The target is the nucleoside triphosphatase YtkD from Bacillaceae: MYQFQDQNDCQVRLTFEEPGFVKNAKHIWVVCRYNGSWLLTRHKMRGLEFPGGKVEKGETLVDAAKREVREETGAEIEALHFIGQYEVKCGQSIMYKTIFFATISNVAKKTYYYETNGPVLLEELPAELSSQSEFSFIMKDQVLTYTMEQINKLQLI

The starting binder is a nanobody, numbered sequentially along its chain: QVQLVESGGGPVEAGGSLRLSCAASGRNINNYYLAWFRQAPGKEREFLSVLRFSDGRTSIADSVKGRFTMSRDPAKITVYLQMNGLKPEDTAVYYCAAQFVALADSLIDPDEYADWGQGTQVTVSS

All structures here are computed, and every effect on binding is inferred from those models rather than measured.

What does L107G, in the binder's CDR3, do in the first round? It ranks worse than the starting design, which remains the baseline. Leucine rests against target M45 and hydrogen-bonds through its backbone to target E115, while glycine keeps neither contact. The binder's D105 also loses its salt bridge to target R46, and other hydrogen bonds shift, suggesting that the leucine helps position the loop.

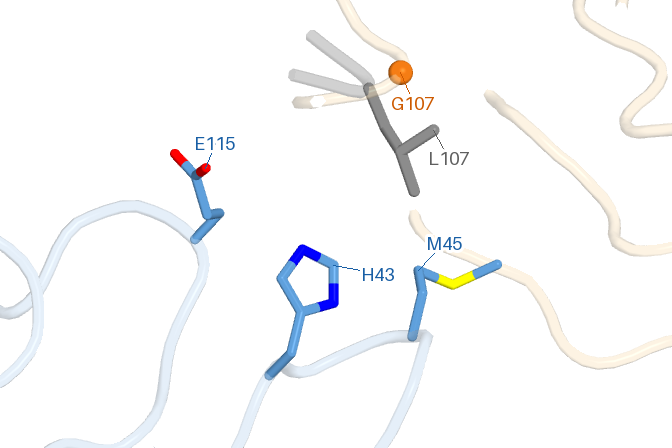
L107G is shown with target H43, M45 and E115, with the old side chain gray, the new one orange and target residues blue. In every panel, a dashed line is a polar contact in that particular model; some don't hold up in repeat predictions, and the text doesn't count them.

How does A102F fare, in the same loop? It ranks about level and is not kept. Alanine touches target N8 and C10, whereas phenylalanine reaches N8 and F137. Nearby, binder L103 loses target M95, so the ring seems to exchange contacts without a net benefit.

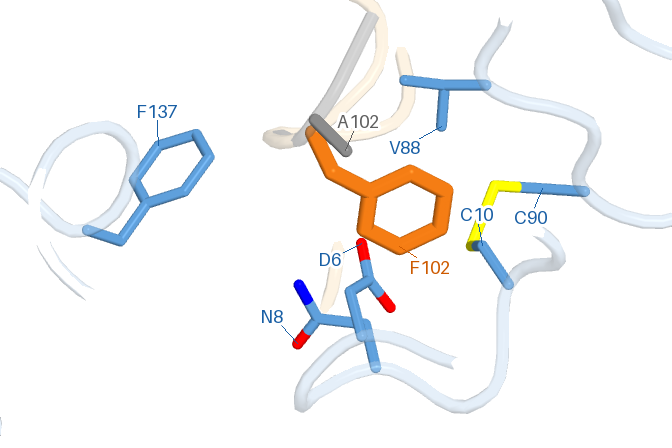
A102F is shown with target D6, N8, C10, V88, C90 and F137.

What happens next door with V101T? The prediction is essentially unchanged, and valine stays. It lies against target N8 and F137, which the similarly shaped but more polar threonine only grazes. Those contacts appear to contribute little.

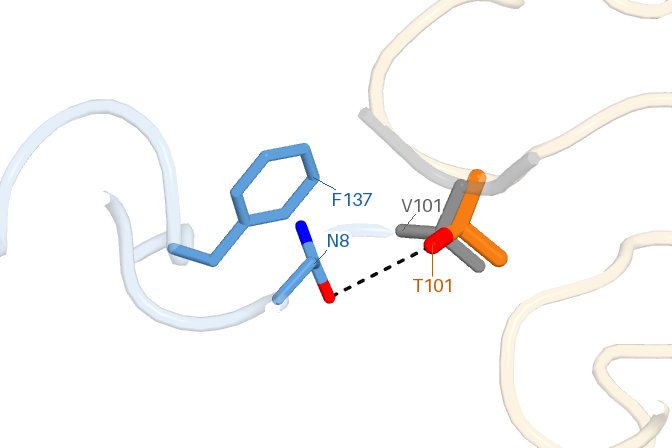
V101T is shown beside target N8 and F137.

And V101P at the same position? It also scores alongside the baseline and is set aside. Proline keeps target F137 but gives up N8, while binder F100 picks up N8 and C10. The loop apparently accommodates a more rigid backbone here.

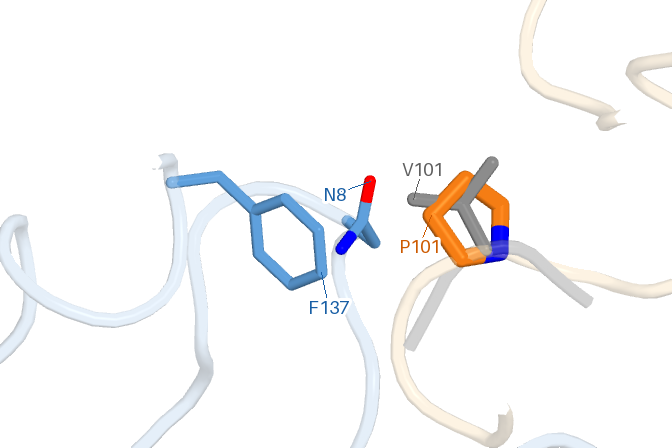
V101P is shown beside target N8 and F137.

What is the effect of Y33K, in CDR1? It is predicted to diminish binding and is dropped. The tyrosine ring lies against M45, in a target loop, but lysine finds no stable partner, and binder S59 loses M45 too. A flexible, charged side chain is probably a poor substitute for a flat surface beside methionine.

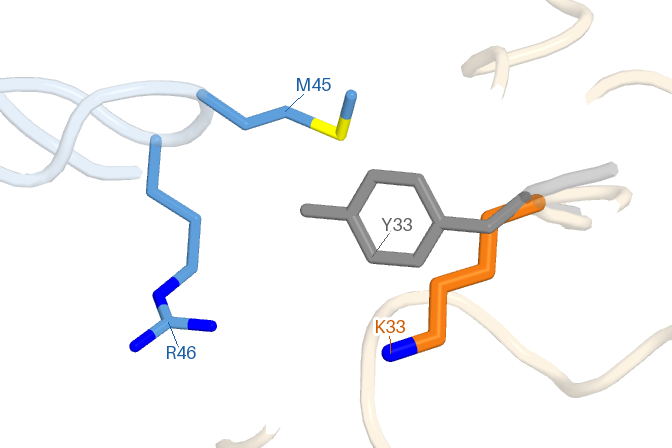
Y33K is shown with target M45 and R46.

Where does the CDR2 mutation R57P land? It comes out behind in the prediction, so the baseline holds. Arginine hydrogen-bonds to the backbone of target K44 and lies along M45, whereas proline has no donor and only brushes M45. Binder R52 also loses its bond to the M45 backbone, so the cost plausibly reflects a looser hold on this target loop.

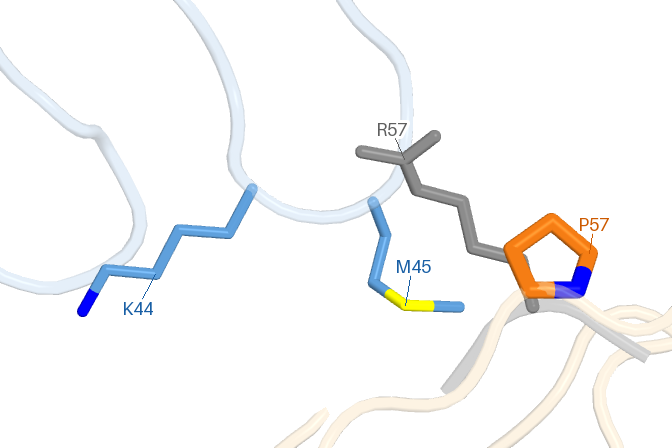
R57P is shown with target K44 and M45.

Back in CDR3, what does F100S change? The ranking hardly moves, and the mutation is not adopted. Phenylalanine contacts C90 on a target strand, while serine has no lasting contact. Either the ring adds little, or a new hydrogen bond from binder D105 to the backbone of target K54 compensates.

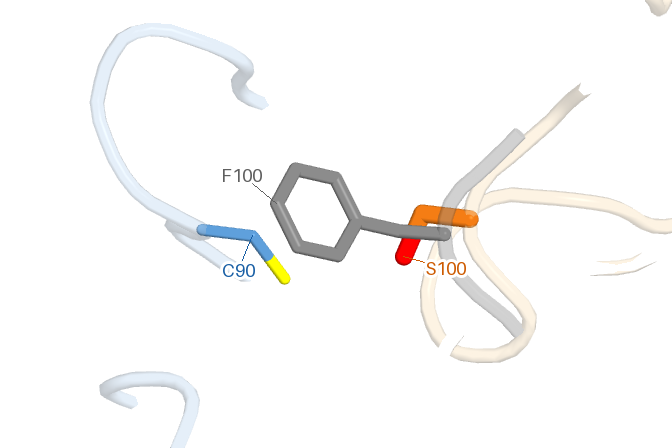
F100S is shown near target C90.

How does D105T, further along CDR3, compare? It ranks about the same and is left behind. Aspartate touches target H27 and G53 and forms both a salt bridge and a backbone hydrogen bond with R46. Threonine loses G53 and the salt bridge, but keeps the backbone bond and adds a hydrogen bond to H27. A neutral polar group therefore seems an adequate substitute.

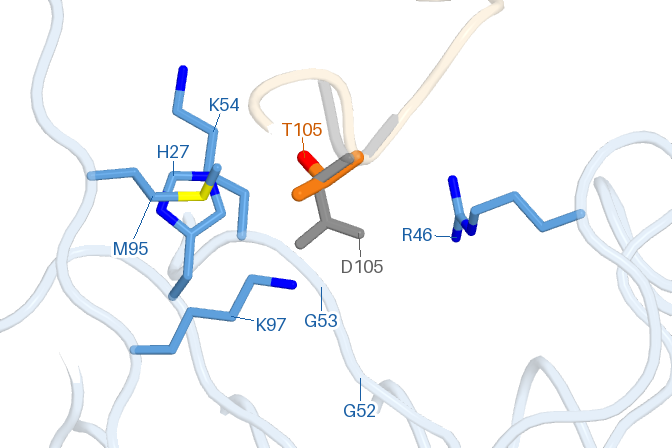
D105T is shown among target H27, R46, G52, G53, K54, M95 and K97.

Returning to CDR1, what comes of Y33F? The result is a tie in the prediction, and tyrosine is retained. Phenylalanine meets target M45 just as tyrosine does. Taken with Y33K, this suggests that the ring matters and its hydroxyl is dispensable.

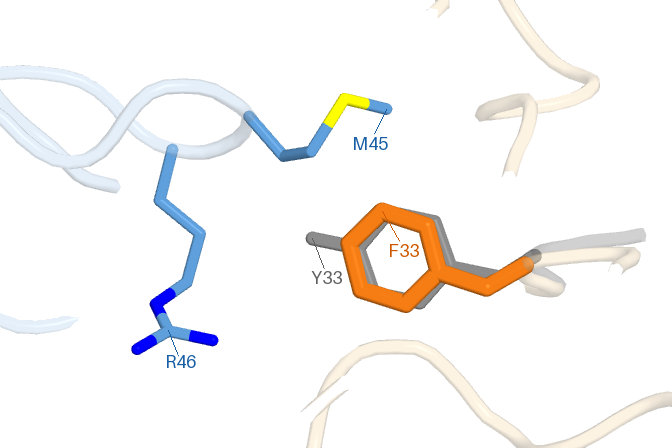
Y33F is shown with target M45 and R46.

What does S106G do in CDR3? It leaves the ranking much as it was and is not carried forward. Serine hydrogen-bonds to E115, in a target loop, and glycine makes only glancing contact there. That bond appears to be optional.

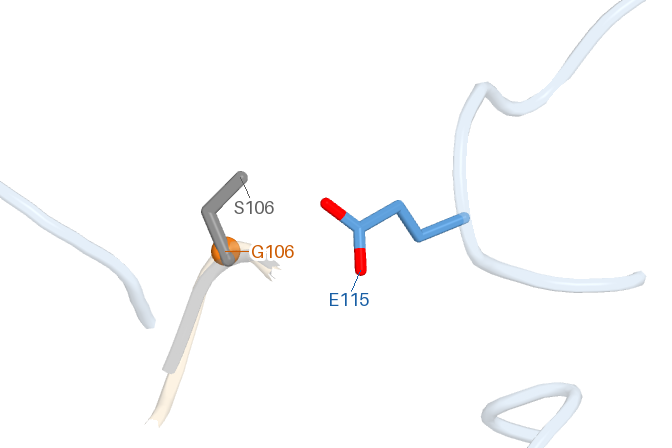
S106G is shown beside target E115.

How does another CDR3 mutation, D109G, perform? It scores below the baseline and is discarded. Aspartate only skims target K54, and glycine has no persistent contact, which hardly explains the drop. A lost charge attraction or a more flexible loop could be responsible.

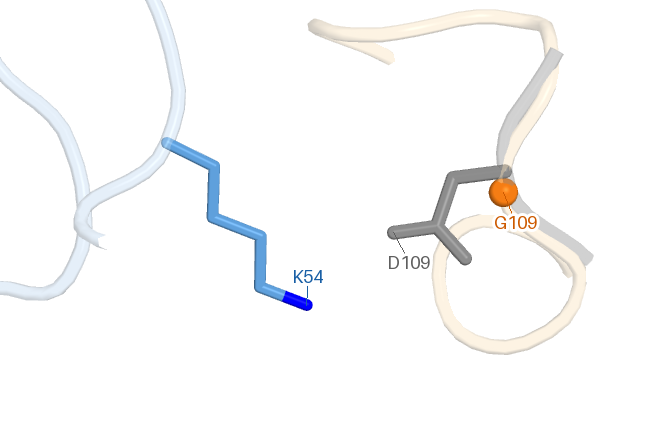
D109G is shown near target K54.

What about A102I, at a CDR3 site already tried? It finishes roughly even, and alanine stays. Isoleucine keeps target C10 and trades N8 for D6, V88 and F137. As with phenylalanine, binder L103 loses target M95, so a larger residue here may gain contacts at its neighbor's expense.

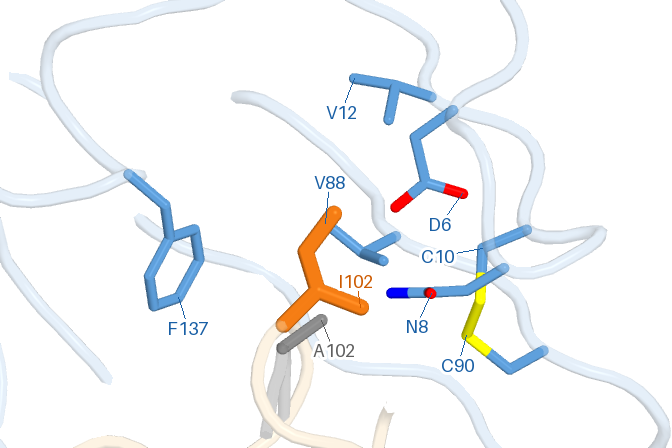
A102I is shown among target D6, N8, C10, V12, V88, C90 and F137.

What follows from S106L, also in CDR3? It ranks far worse and is rejected. Serine's hydrogen bond to target E115 gives way to a leucine pressed against that glutamate. Since glycine loses the bond harmlessly, the likely problem is nonpolar bulk crowding a charged group that prefers water or polar partners.

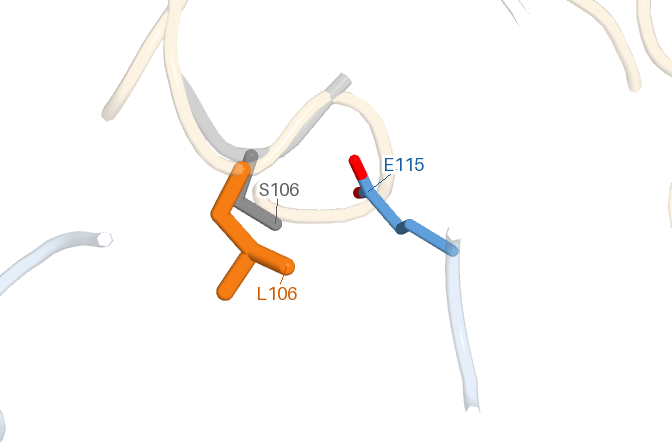
S106L is shown beside target E115.

How does S59E+F100V+A104E, spanning CDR2 and CDR3, fare? The combination scores on a par with the baseline and is not kept. Binder E59 adds target K44 to serine's contact with M45, V100 preserves the contact with C90, and E104 stays as marginal to R46 as alanine was. Neither glutamate forms a salt bridge with these basic residues, and individual effects cannot be separated.

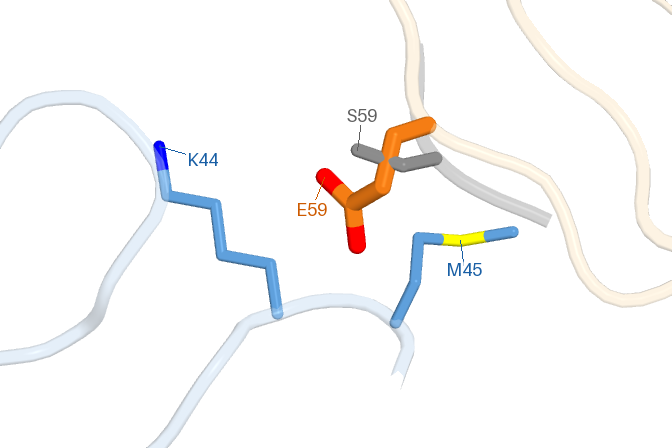
S59E is shown with target K44 and M45.

What is the outcome of T58L, in CDR2? It comes out behind in the prediction, and threonine remains. Both side chains have only slight contact with target M45, so the interface does not account for the loss. The cause may lie within the nanobody itself.

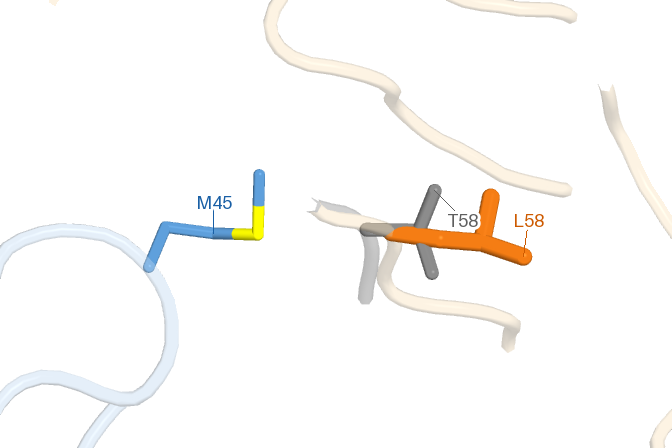
T58L is shown near target M45.

What does N31D, in CDR1, bring? It ranks better and becomes the new baseline. Asparagine just brushes target N8, and aspartate has no steady partner. Meanwhile, binder S106 moves its hydrogen bond from target E115 to the backbone of K54. That switch also accompanies A102F without benefit, so the contacts leave this gain unexplained.

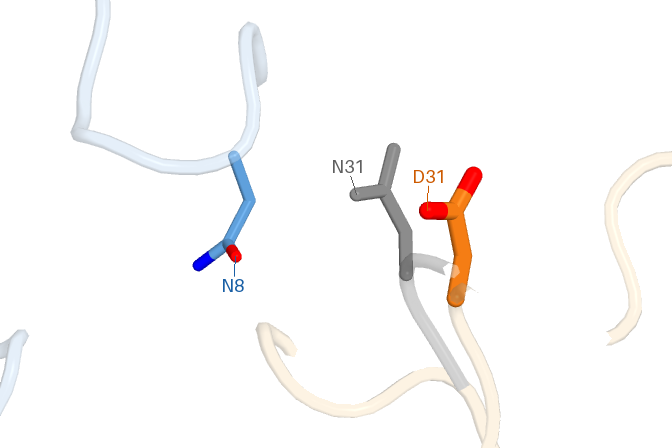
N31D is shown near target N8.

With N31D in place, how does F100H in CDR3 compare? It is predicted to boost binding and is carried forward. In this baseline phenylalanine has no stable target contact, whereas histidine settles against C90. Binder V101 loses target F137, and binder D109 loses a salt bridge it had formed with K54. The smaller polar ring may suit this spot, but contact with C90 cannot be the whole reason, since the contact comes and goes in other variants with little effect.

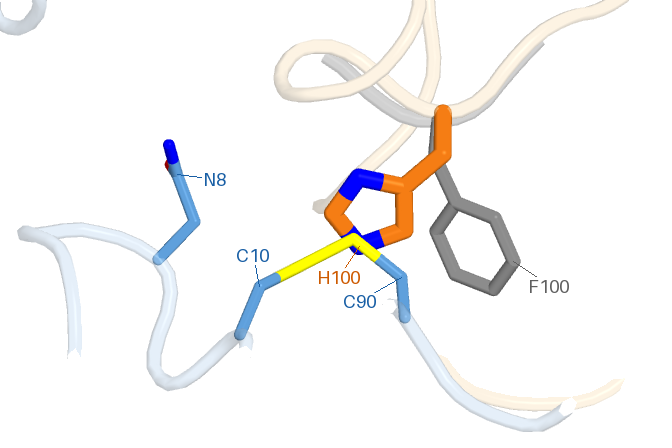
F100H is shown with target N8, C10 and C90.

What does D31K+R57K+I108G, with a mutation in each CDR, do to the baseline carrying N31D+F100H? It scores above that baseline and replaces it. Where aspartate had no partner, binder K31 forms a salt bridge with target D9 and a hydrogen bond to the backbone of N8. Binder K57 preserves arginine's contacts with target K44 and M45. Binder G108 gives up isoleucine's side-chain contact with target E115 but keeps the backbone hydrogen bond. The new charge pair is a plausible contributor, although no mutation here is tested alone.

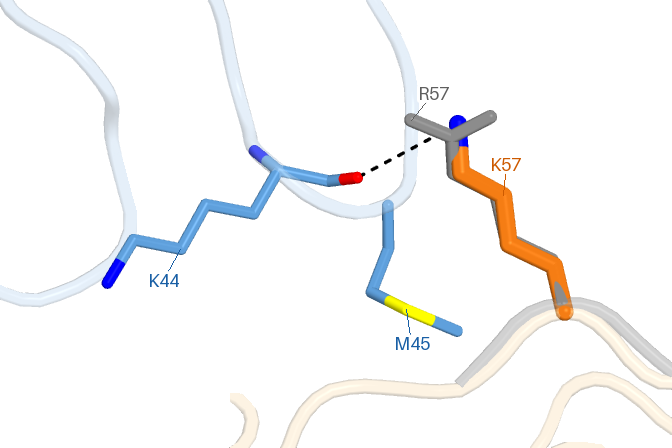
R57K is shown with target K44 and M45.

The best design overall carries N31K+R57K+F100H+I108G relative to the start. It ranks far better than the starting nanobody, and its modelled interface is confident.

Its sequence is: QVQLVESGGGPVEAGGSLRLSCAASGRNINKYYLAWFRQAPGKEREFLSVLRFSDGKTSIADSVKGRFTMSRDPAKITVYLQMNGLKPEDTAVYYCAAQHVALADSLGDPDEYADWGQGTQVTVSS

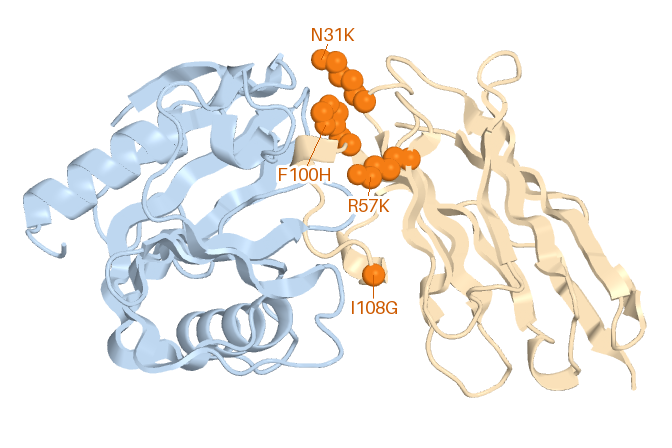
The whole final complex is shown with the target pale blue, the binder pale orange and the side chains that differ from the start as orange spheres.

For this target, the predictions favor a binder that surrounds M45 and hydrogen-bonds to the backbone of its loop. On the binder, that means an aromatic ring at 33, leucine at 107 and a long hydrogen-bond donor, arginine or lysine, at 57. V50, R52 and S59 complete this patch. Binder positions 107 and 108 meet target E115 through their backbones, and nearby 106 is best kept small.

Elsewhere in CDR3, binder L103 provides a nonpolar contact with target V88, C90 and S93, though it is never varied. Histidine is favored at 100, and either aspartate or threonine suits 105, beside target H27 and R46. Positions 101 and 102 tolerate substitutions without gaining from them. In CDR1, lysine at 31 complements target D9, with the caveat that aspartate there also improves on asparagine in the prediction.

The models argue most strongly against a bulky nonpolar residue at binder position 106. They also disfavor lysine at 33, proline at 57 and glycine at 107, each of which weakens contact with target M45. Binder T58 and D109 are best retained as well, even though their direct contacts do little to show why.